# A minibinder against an Oscillospiraceae core-binding domain

The surface we are looking at today is a mostly helical patch on the core-binding (CB) domain-containing protein from Oscillospiraceae. It offers leucines, a cysteine, a tyrosine and a tryptophan, along with several arginines and some small polar residues. A 91-residue minibinder covers it with its second and third helices.

Here is the target: MQKETNLTVGQWCDRWFCENRSRWSGSTVGGYRNLIYRHILPGIGDIPLAELTGDTVTSFYDSLRSQGLSARSVWCVHLLLRRCMDEAARDQRIPYNPVRLCREP

And here is the starting binder: SRLMREAEAAKKKMVKKMAKLVRKALKKGKSKAELEDIVLDSDWKLAAKVNKLAKKAGATKGQMEQVERFLDGSFALMEKVMEQEMRKAAQ

In silico complex, binder last:
């Protein structure tokens, strides 16, 4: 049975965060909350999950650097987003993880 | 400088702790993604400690640039240590 694929990136990341936070330390929860709600949601959160592309992800990372985020911070965003979207693909909400098609930061 | 010596000591301690956590997680069969969580958590804890030390020291703009480069290098080291532990576990 196919999973519904009409969620936005923001709705999926929020759901993923809430479903996983009990597995993480307090510092990890705080770090991921900042990455998701301060950077991912404002940047690409309104994009429908099925419409996110590797090129859009690449442009998003470039935008974060232009906003003044360090290379280290953008790499942290990348690791989180890739993991979150891997789960979306594994849960059959999208056919493949578009983050794996981006130019890594 | 005293700030950078204290930051280096904090990094050494955190890297040792992180390596131990990674080894324990590998024995439990944790995925690479779960190991990356350990690295990110360790990085955020180290960054918080170093930034606190810098604030206490009244770090200048130049010293804060040095701290940023230090933290970038520390993160890269932690990733390499994680990879080393993964290779050891695969032997």
């Amino acid at each position: 049975m196919q999973k519904e694929t009409n969620l936005t990136v923001g709705q999926w990341c929020d759901r993923w965060f809430c479903e996983n936070r009990s597995r993480w330390s307090g510092s990890t929860v705080g770090g991921y909350r900042n990455l998701i709600y301060r950077h991912i949601l404002p940047g690409i959160g309104d994009i429908p999950l099925a419409e996110l592309t590797g090129d859009t992800v690449t442009s998003f990372y470039d935008s974060l650097r232009s906003q003044g985020l360090s290379a280290r911070s953008v790499w942290c965003v990348h690791l989180l987003l890739r993991r979150c979207m891997d789960e979306a693909a594994r849960d059959q909400r999208i056919p493949y993880n578009p983050v794996r098609l981006c130019r890594e930061p | 400088s005293r700030l950078m010596r204290e930051a280096e000591a904090a990094k050494k301690k955190m890297v040792k702790k992180m390596a131990k956590l990674v080894r324990k997680a590998l024995k439990k069969g944790k995925s690479k993604a779960e190991l990356e969580d350990i690295v990110l958590d360790s990085d955020w804890k180290l960054a918080a400690k170093v930034n606190k030390l810098a604030k206490k020291a009244g770090a200048t703009k130049g010293q804060m640039e040095q701290v940023e480069r230090f933290l970038d290098g520390s993160f890269a080291l932690m990733e390499k240590v994680m990879e080393q532990e993964m290779r050891k576990a695969a032997q």

Every structure and outcome I describe is computed, so better binding means a better predicted interface, with no experiment behind it. We compare each design with its parent, the best one so far.

## Helix 3 and the target's Trp75

We begin with F75S and E79N. Grafting them onto the parent loosens its predicted grip on the target. The binder's Phe75 normally rests against the target's Arg72, Trp75 and Cys76, while its Glu79 lies against that tryptophan and hydrogen-bonds to it. With shorter, polar side chains, the binder can no longer be placed reliably. Lost packing is a reasonable guess, but we cannot divide the blame between the mutations.

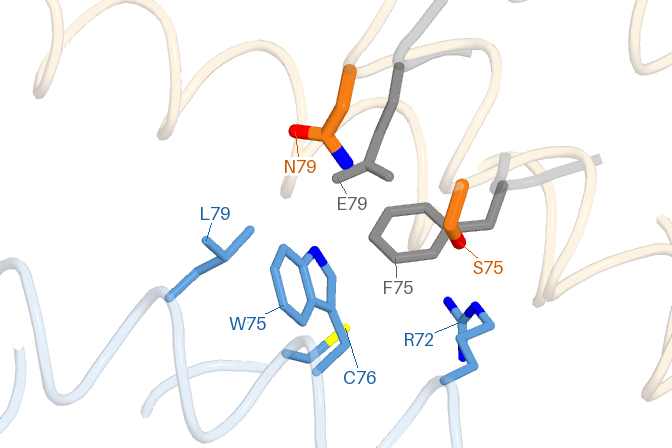
F75S and E79N near the target's Arg72, Trp75, Cys76 and Leu79, with old side chains gray, new ones orange and target residues blue. Each close-up shows one of several predicted models, with close polar atoms joined by dashes; a bond that most other predictions lack is treated as absent in the text.

## Helix 2 opposite the target's Leu79 and Arg82

With E36D, the predicted affinity stays about where it was, and we keep the parent. The binder's Glu36 forms a salt bridge with the target's Arg82. Aspartate, one carbon shorter, only grazes that arginine and the target's Leu79, and the binder's Lys32 now brings its own positive charge near the arginine. Apparently the bridge is worth little on balance.

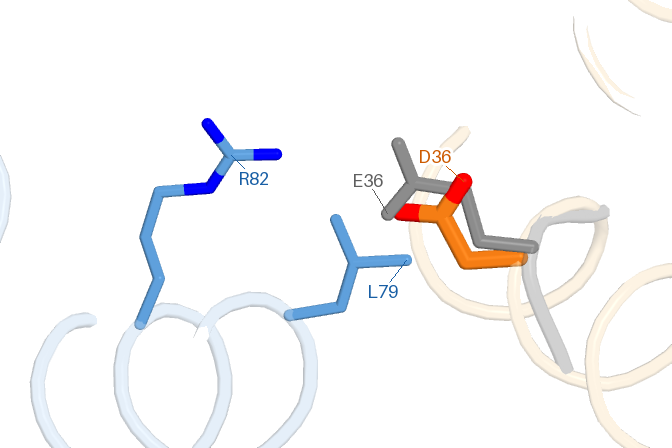
E36D beside the target's Leu79 and Arg82.

As a result of E36R, computed affinity decreases. An acid that pairs with the target's Arg82 gives way to a long, positive side chain. Repulsion is plausible, although we have no dependable bound structure in which to check.

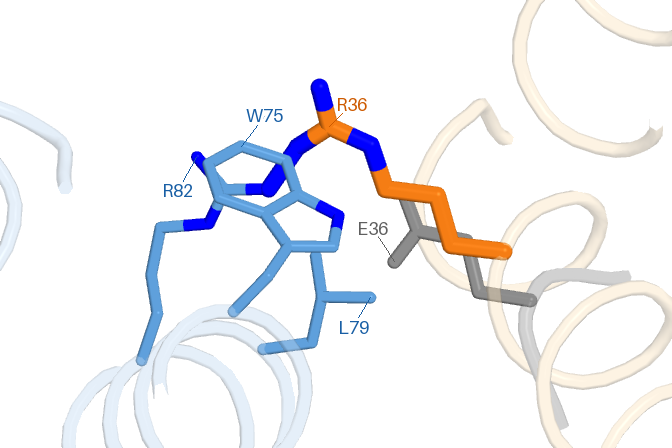
E36R with the target's Trp75, Leu79 and Arg82.

The E36Q variant shows improved predicted binding and becomes the parent. Glutamine gives up the salt bridge to the target's Arg82 and settles against its Leu79. It has glutamate's reach without the charge, which may make it a more comfortable neighbor for a leucine.

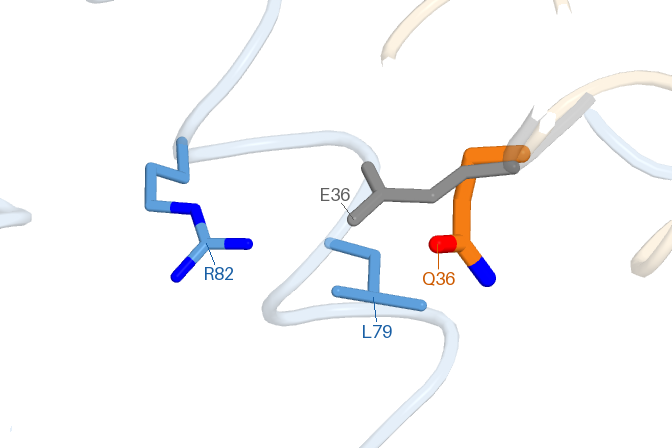
E36Q next to the target's Leu79 and Arg82.

## Helix 2 between the target's Arg83 and Arg72

Adding A33W and D37F to this parent greatly loosens its modelled grip. The binder's Ala33 sits against the target's Arg83 and hydrogen-bonds to it through the backbone. Its Asp37 forms a salt bridge with that arginine, and both touches and hydrogen-bonds to the target's Tyr32. The variant has no convincing placement. Perhaps the large rings crowd this polar cluster, but either mutation could be responsible.

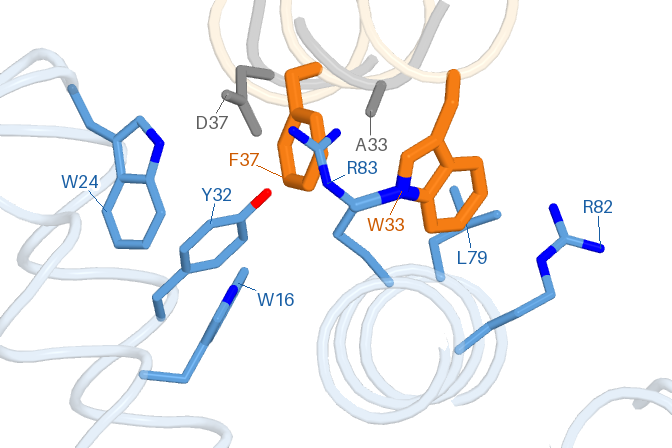
A33W and D37F among target residues including Tyr32, Leu79, Arg82 and Arg83.

With D37M, the predicted affinity falls. Methionine still touches the target's Tyr32 and Arg83, but supplies neither the hydrogen bond nor the salt bridge. The binder's Ala33 also stops packing against that arginine, and its Asp41 loses a hydrogen bond to the target's Ser27. A new one, from binder Gln36 to target Arg82, seems too little compensation in this parent.

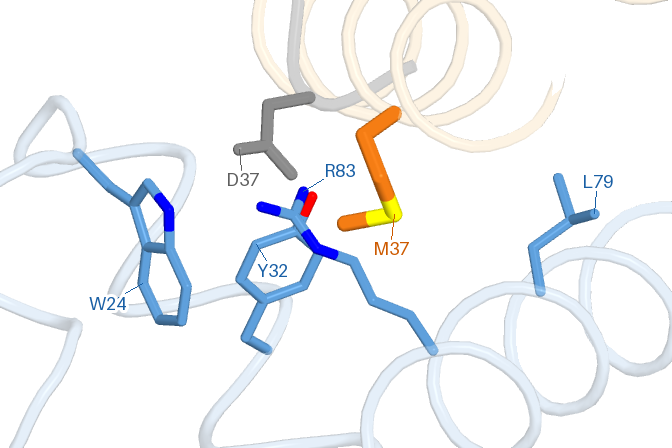
D37M amid the target's Trp24, Tyr32, Leu79 and Arg83.

As a result of D43E, expected affinity decreases sharply. The binder's Asp43 lies against the target's Arg72 in a salt bridge. Glutamate preserves the charge, yet no trustworthy complex emerges. I infer that geometry matters here, down to a single extra carbon.

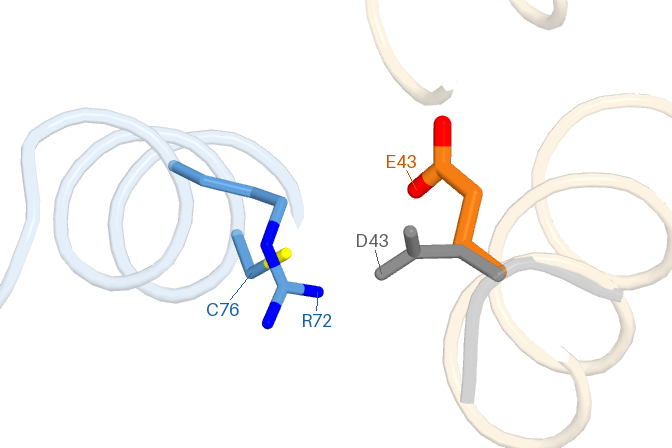
D43E laid onto the parent's pose, near the target's Arg72 and Cys76.

The variant with D37I and D43Q shows greatly reduced predicted binding. These mutations remove the acids that pair with the target's Arg83 and Arg72, respectively, and the binder's position becomes uncertain. Losing those charges may explain it, though neither mutation is tested alone.

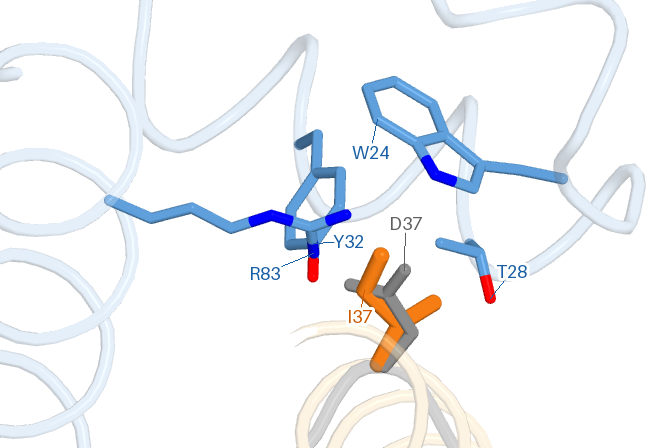
D37I laid onto the parent's pose, with the target's Trp24, Thr28, Tyr32 and Arg83.

Putting D37L into the parent loosens its computed grip. Leucine leans on the target's Arg83 without a salt bridge and leaves its Tyr32. Other contacts shift too: binder Leu40 trades that tyrosine for target Leu79, binder Ala33 comes off target Arg83, and binder Phe75 comes off target Cys76. Although binder Gln36 gains a hydrogen bond to target Arg82, a hydrophobic swap alone again seems a poor exchange for aspartate's polar contacts in this setting.

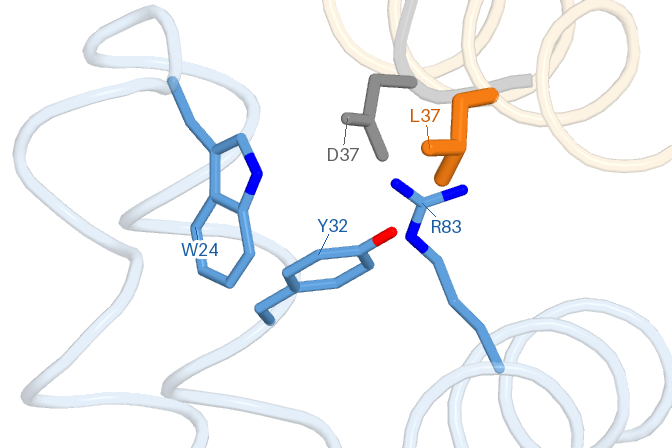
D37L beside the target's Trp24, Tyr32 and Arg83.

## The surface at the target's Gly31 and Tyr32

With W44I, the predicted affinity rises substantially, and we carry it forward alongside E36Q. The binder's Trp44, on helix 2, spreads over the target's Thr28, Gly31, Tyr32 and Leu35. Isoleucine touches just the glycine and tyrosine. Glycine leaves a helix backbone exposed, and a compact side chain may fit against it more easily.

The rest of helix 2 adjusts. Binder Gln36 gains a hydrogen bond to target Arg82, and binder Leu40 meets target Leu79. Binder Asp37 leaves target Tyr32 to rest against target Arg83, which binder Ala33 releases. So the benefit may come from how the whole helix sits.

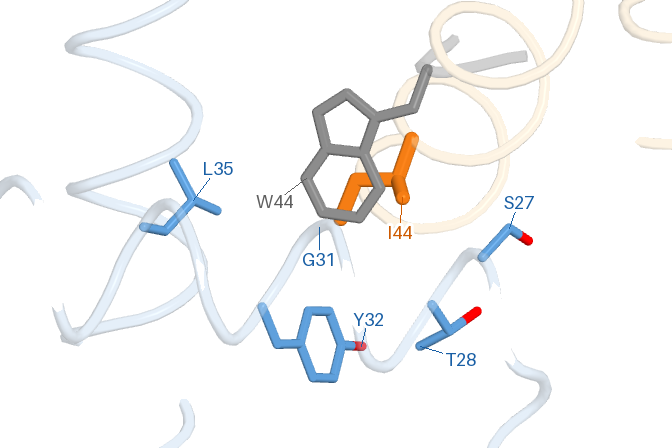
W44I facing the target's Ser27, Thr28, Gly31, Tyr32 and Leu35.

## The rim and the central patch

As a result of A33M and L71I, modelled affinity decreases. The binder's Ala33 now only brushes the target's Arg82 and Arg100, whereas methionine presses against both. On helix 3, isoleucine at 71 touches the target's Arg72 just as leucine does. These contacts do not explain the loss or say which mutation causes it.

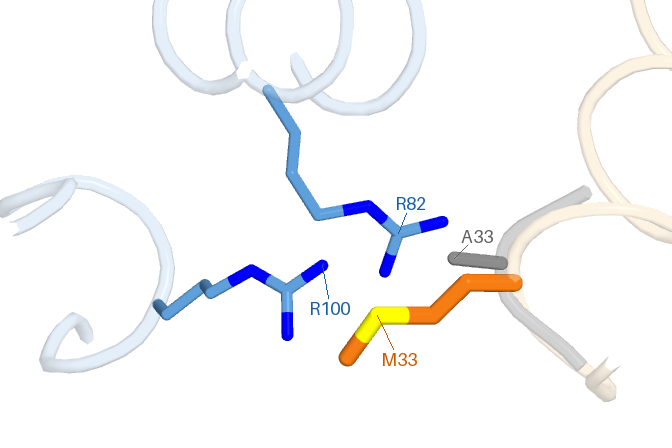
A33M near the target's Arg82 and Arg100.

The variant with L40M and D43L shows much weaker predicted binding. The binder's Leu40 nestles among the target's Cys76, Leu79 and Leu80, and methionine extends that reach to its Tyr32 and Trp75. Leucine at 43 touches the target's Arg72 but cannot pair with its charge, and the binder's Asp72 takes up a salt bridge there instead. Binder Val39 also meets target Trp75, while binder Ile44 leaves target Gly31. I suspect the loss of the binder's Asp43, given D43E, but methionine may also disturb the fit.

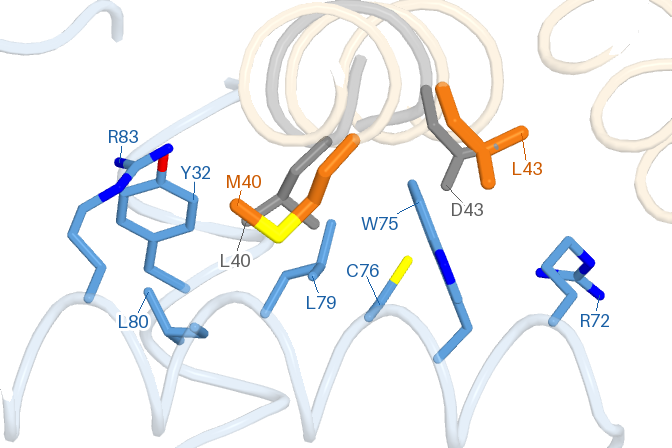
L40M and D43L with target residues including Tyr32, Arg72, Trp75, Cys76, Leu79 and Leu80.

Grafting A33W alone onto the parent loosens its expected grip. Like methionine, tryptophan turns alanine's glancing contact with the target's Arg82 and Arg100 into real packing. The contacts show no clear penalty, though bulk here might restrict those flexible, charged side chains or screen them from water.

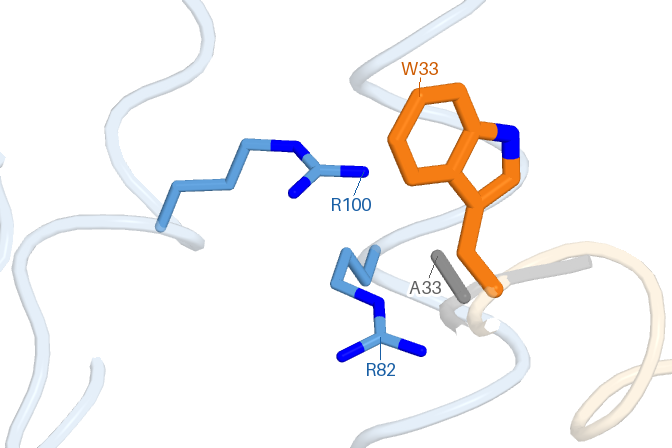
A33W alongside the target's Arg82 and Arg100.

With E34D, the predicted affinity is essentially unchanged, and the parent stays. Neither acid at this helix 2 position makes lasting contact with the target, which probably explains why length matters so little.

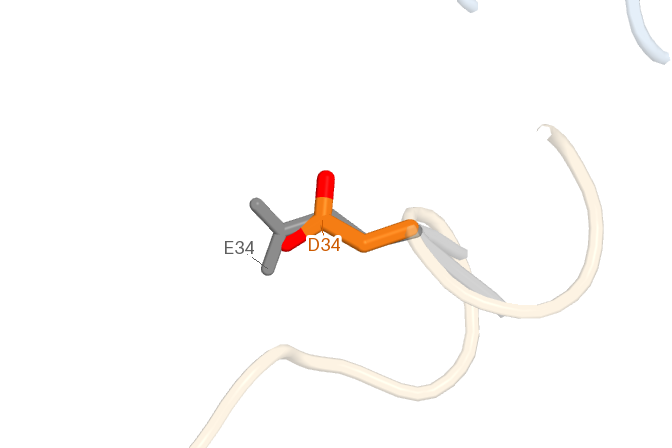
E34D, with no target residue close enough to be drawn.

As a result of Q36I, computed affinity drops steeply. The binder's Gln36 both touches the target's Leu79 and hydrogen-bonds to its Arg82, and isoleucine keeps only the leucine contact. New packing of binder Leu40 on target Tyr32, and of binder Asp43 on target Arg72, does not rescue it. Taken together, the variants at 36 suggest a preference for a side chain that is neutral yet polar.

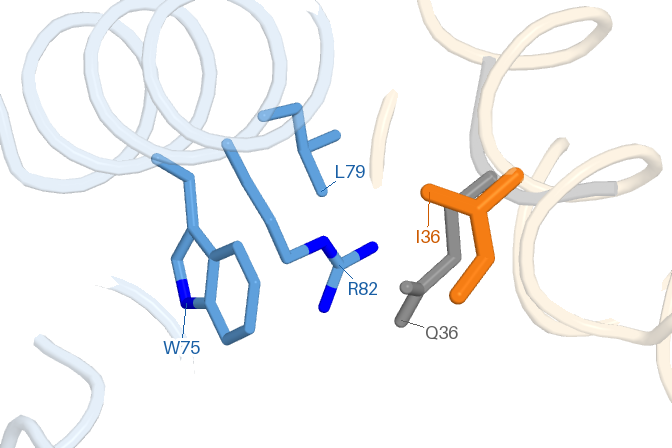
Q36I near the target's Trp75, Leu79 and Arg82.

## Around the target's Arg83, Trp75 and Tyr32

The variant with D37M and E79M shows improved predicted binding, and both mutations enter the parent. Methionine at 37 gives up the salt bridge to the target's Arg83, but stays against it and reaches the target's Leu79. Methionine at 79 replaces a hydrogen bond to the target's Trp75 with packing against it. The binder's Leu40, Asp43 and Phe75 gain packing with the target's Tyr32, Arg72 and Leu79, respectively, while binder Asp41 loses a salt bridge to target Arg83.

Remember that D37M alone fares worse in the earlier parent. Here, aspartate has already lost its hydrogen bond to the target's Tyr32, so replacing it may cost less. Alternatively, E79M may supply the gain. We cannot tell these explanations apart.

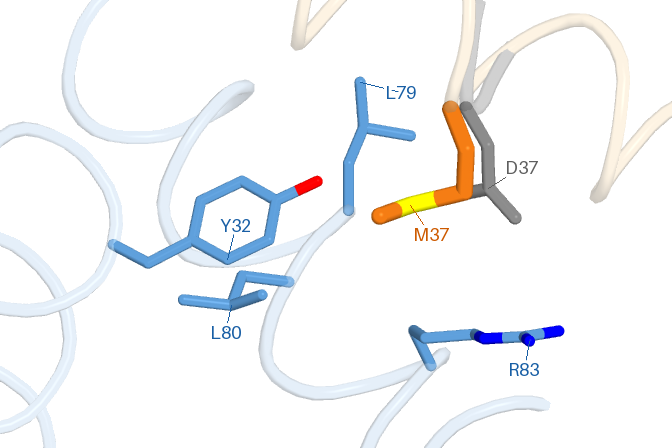
D37M among the target's Tyr32, Leu79, Leu80 and Arg83.

Introducing D41H leaves the modelled grip about the same, so we keep aspartate. Histidine preserves this helix 2 position's hydrogen bond to the target's Tyr32 and also rests against it. Binder Ile44 picks up target Ser27, but binder Leu40 leaves the tyrosine and binder Phe75 leaves target Leu79. The gains and losses may simply cancel.

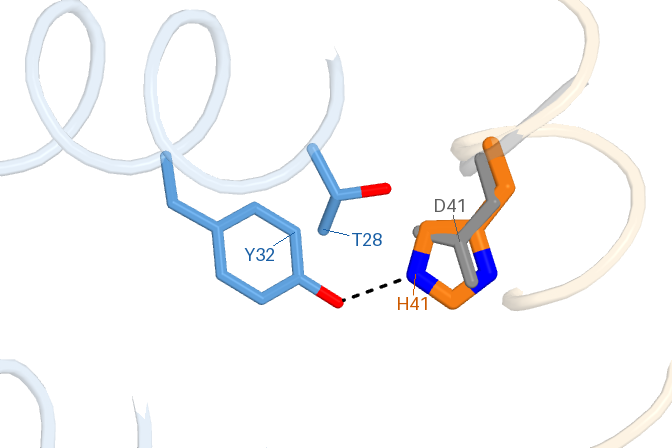
D41H beside the target's Thr28 and Tyr32.

## The whole interface

The best design of this series carries E36Q, D37M, W44I and E79M. Its interface is modelled with confidence, and its predicted binding is far better than that of the start.

Here is its sequence: SRLMREAEAAKKKMVKKMAKLVRKALKKGKSKAELQMIVLDSDIKLAAKVNKLAKKAGATKGQMEQVERFLDGSFALMMKVMEQEMRKAAQ

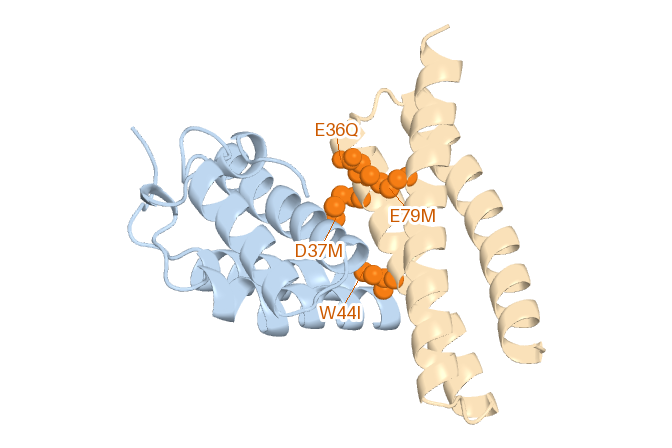
The whole final complex, with the target pale blue, the binder pale orange and side chains that differ from the start as orange spheres.

So what does this target want? The predictions favor a hydrophobic center, with binder Leu40 against the target's Tyr32, Cys76, Leu79 and Leu80, and a compact isoleucine at 44 over its Gly31 and Tyr32. From helix 3, the aromatic Phe75 covers the target's Arg72, Trp75, Cys76 and Leu79. Methionines at binder positions 37 and 79 extend this packing, though the support is for the pair, in the presence of Ile44.

Around that center, the predictions favor particular polar residues: a neutral glutamine at 36 by the target's Leu79 and Arg82, and a short aspartate at 43 paired with its Arg72. Binder position 41 accepts aspartate or histidine, each hydrogen-bonding to the target's Tyr32. Binder Leu71 also rests on target Arg72, and binder Asp72 hydrogen-bonds to target Ser70, though neither is tested alone.

The predictions argue against bulk at binder position 33, arginine or isoleucine at 36, tryptophan at 44, a longer side chain at 43, and shrinking 75 and 79 together to small polar residues. On this surface, they favor a side chain that suits its site over one that merely touches more of the target.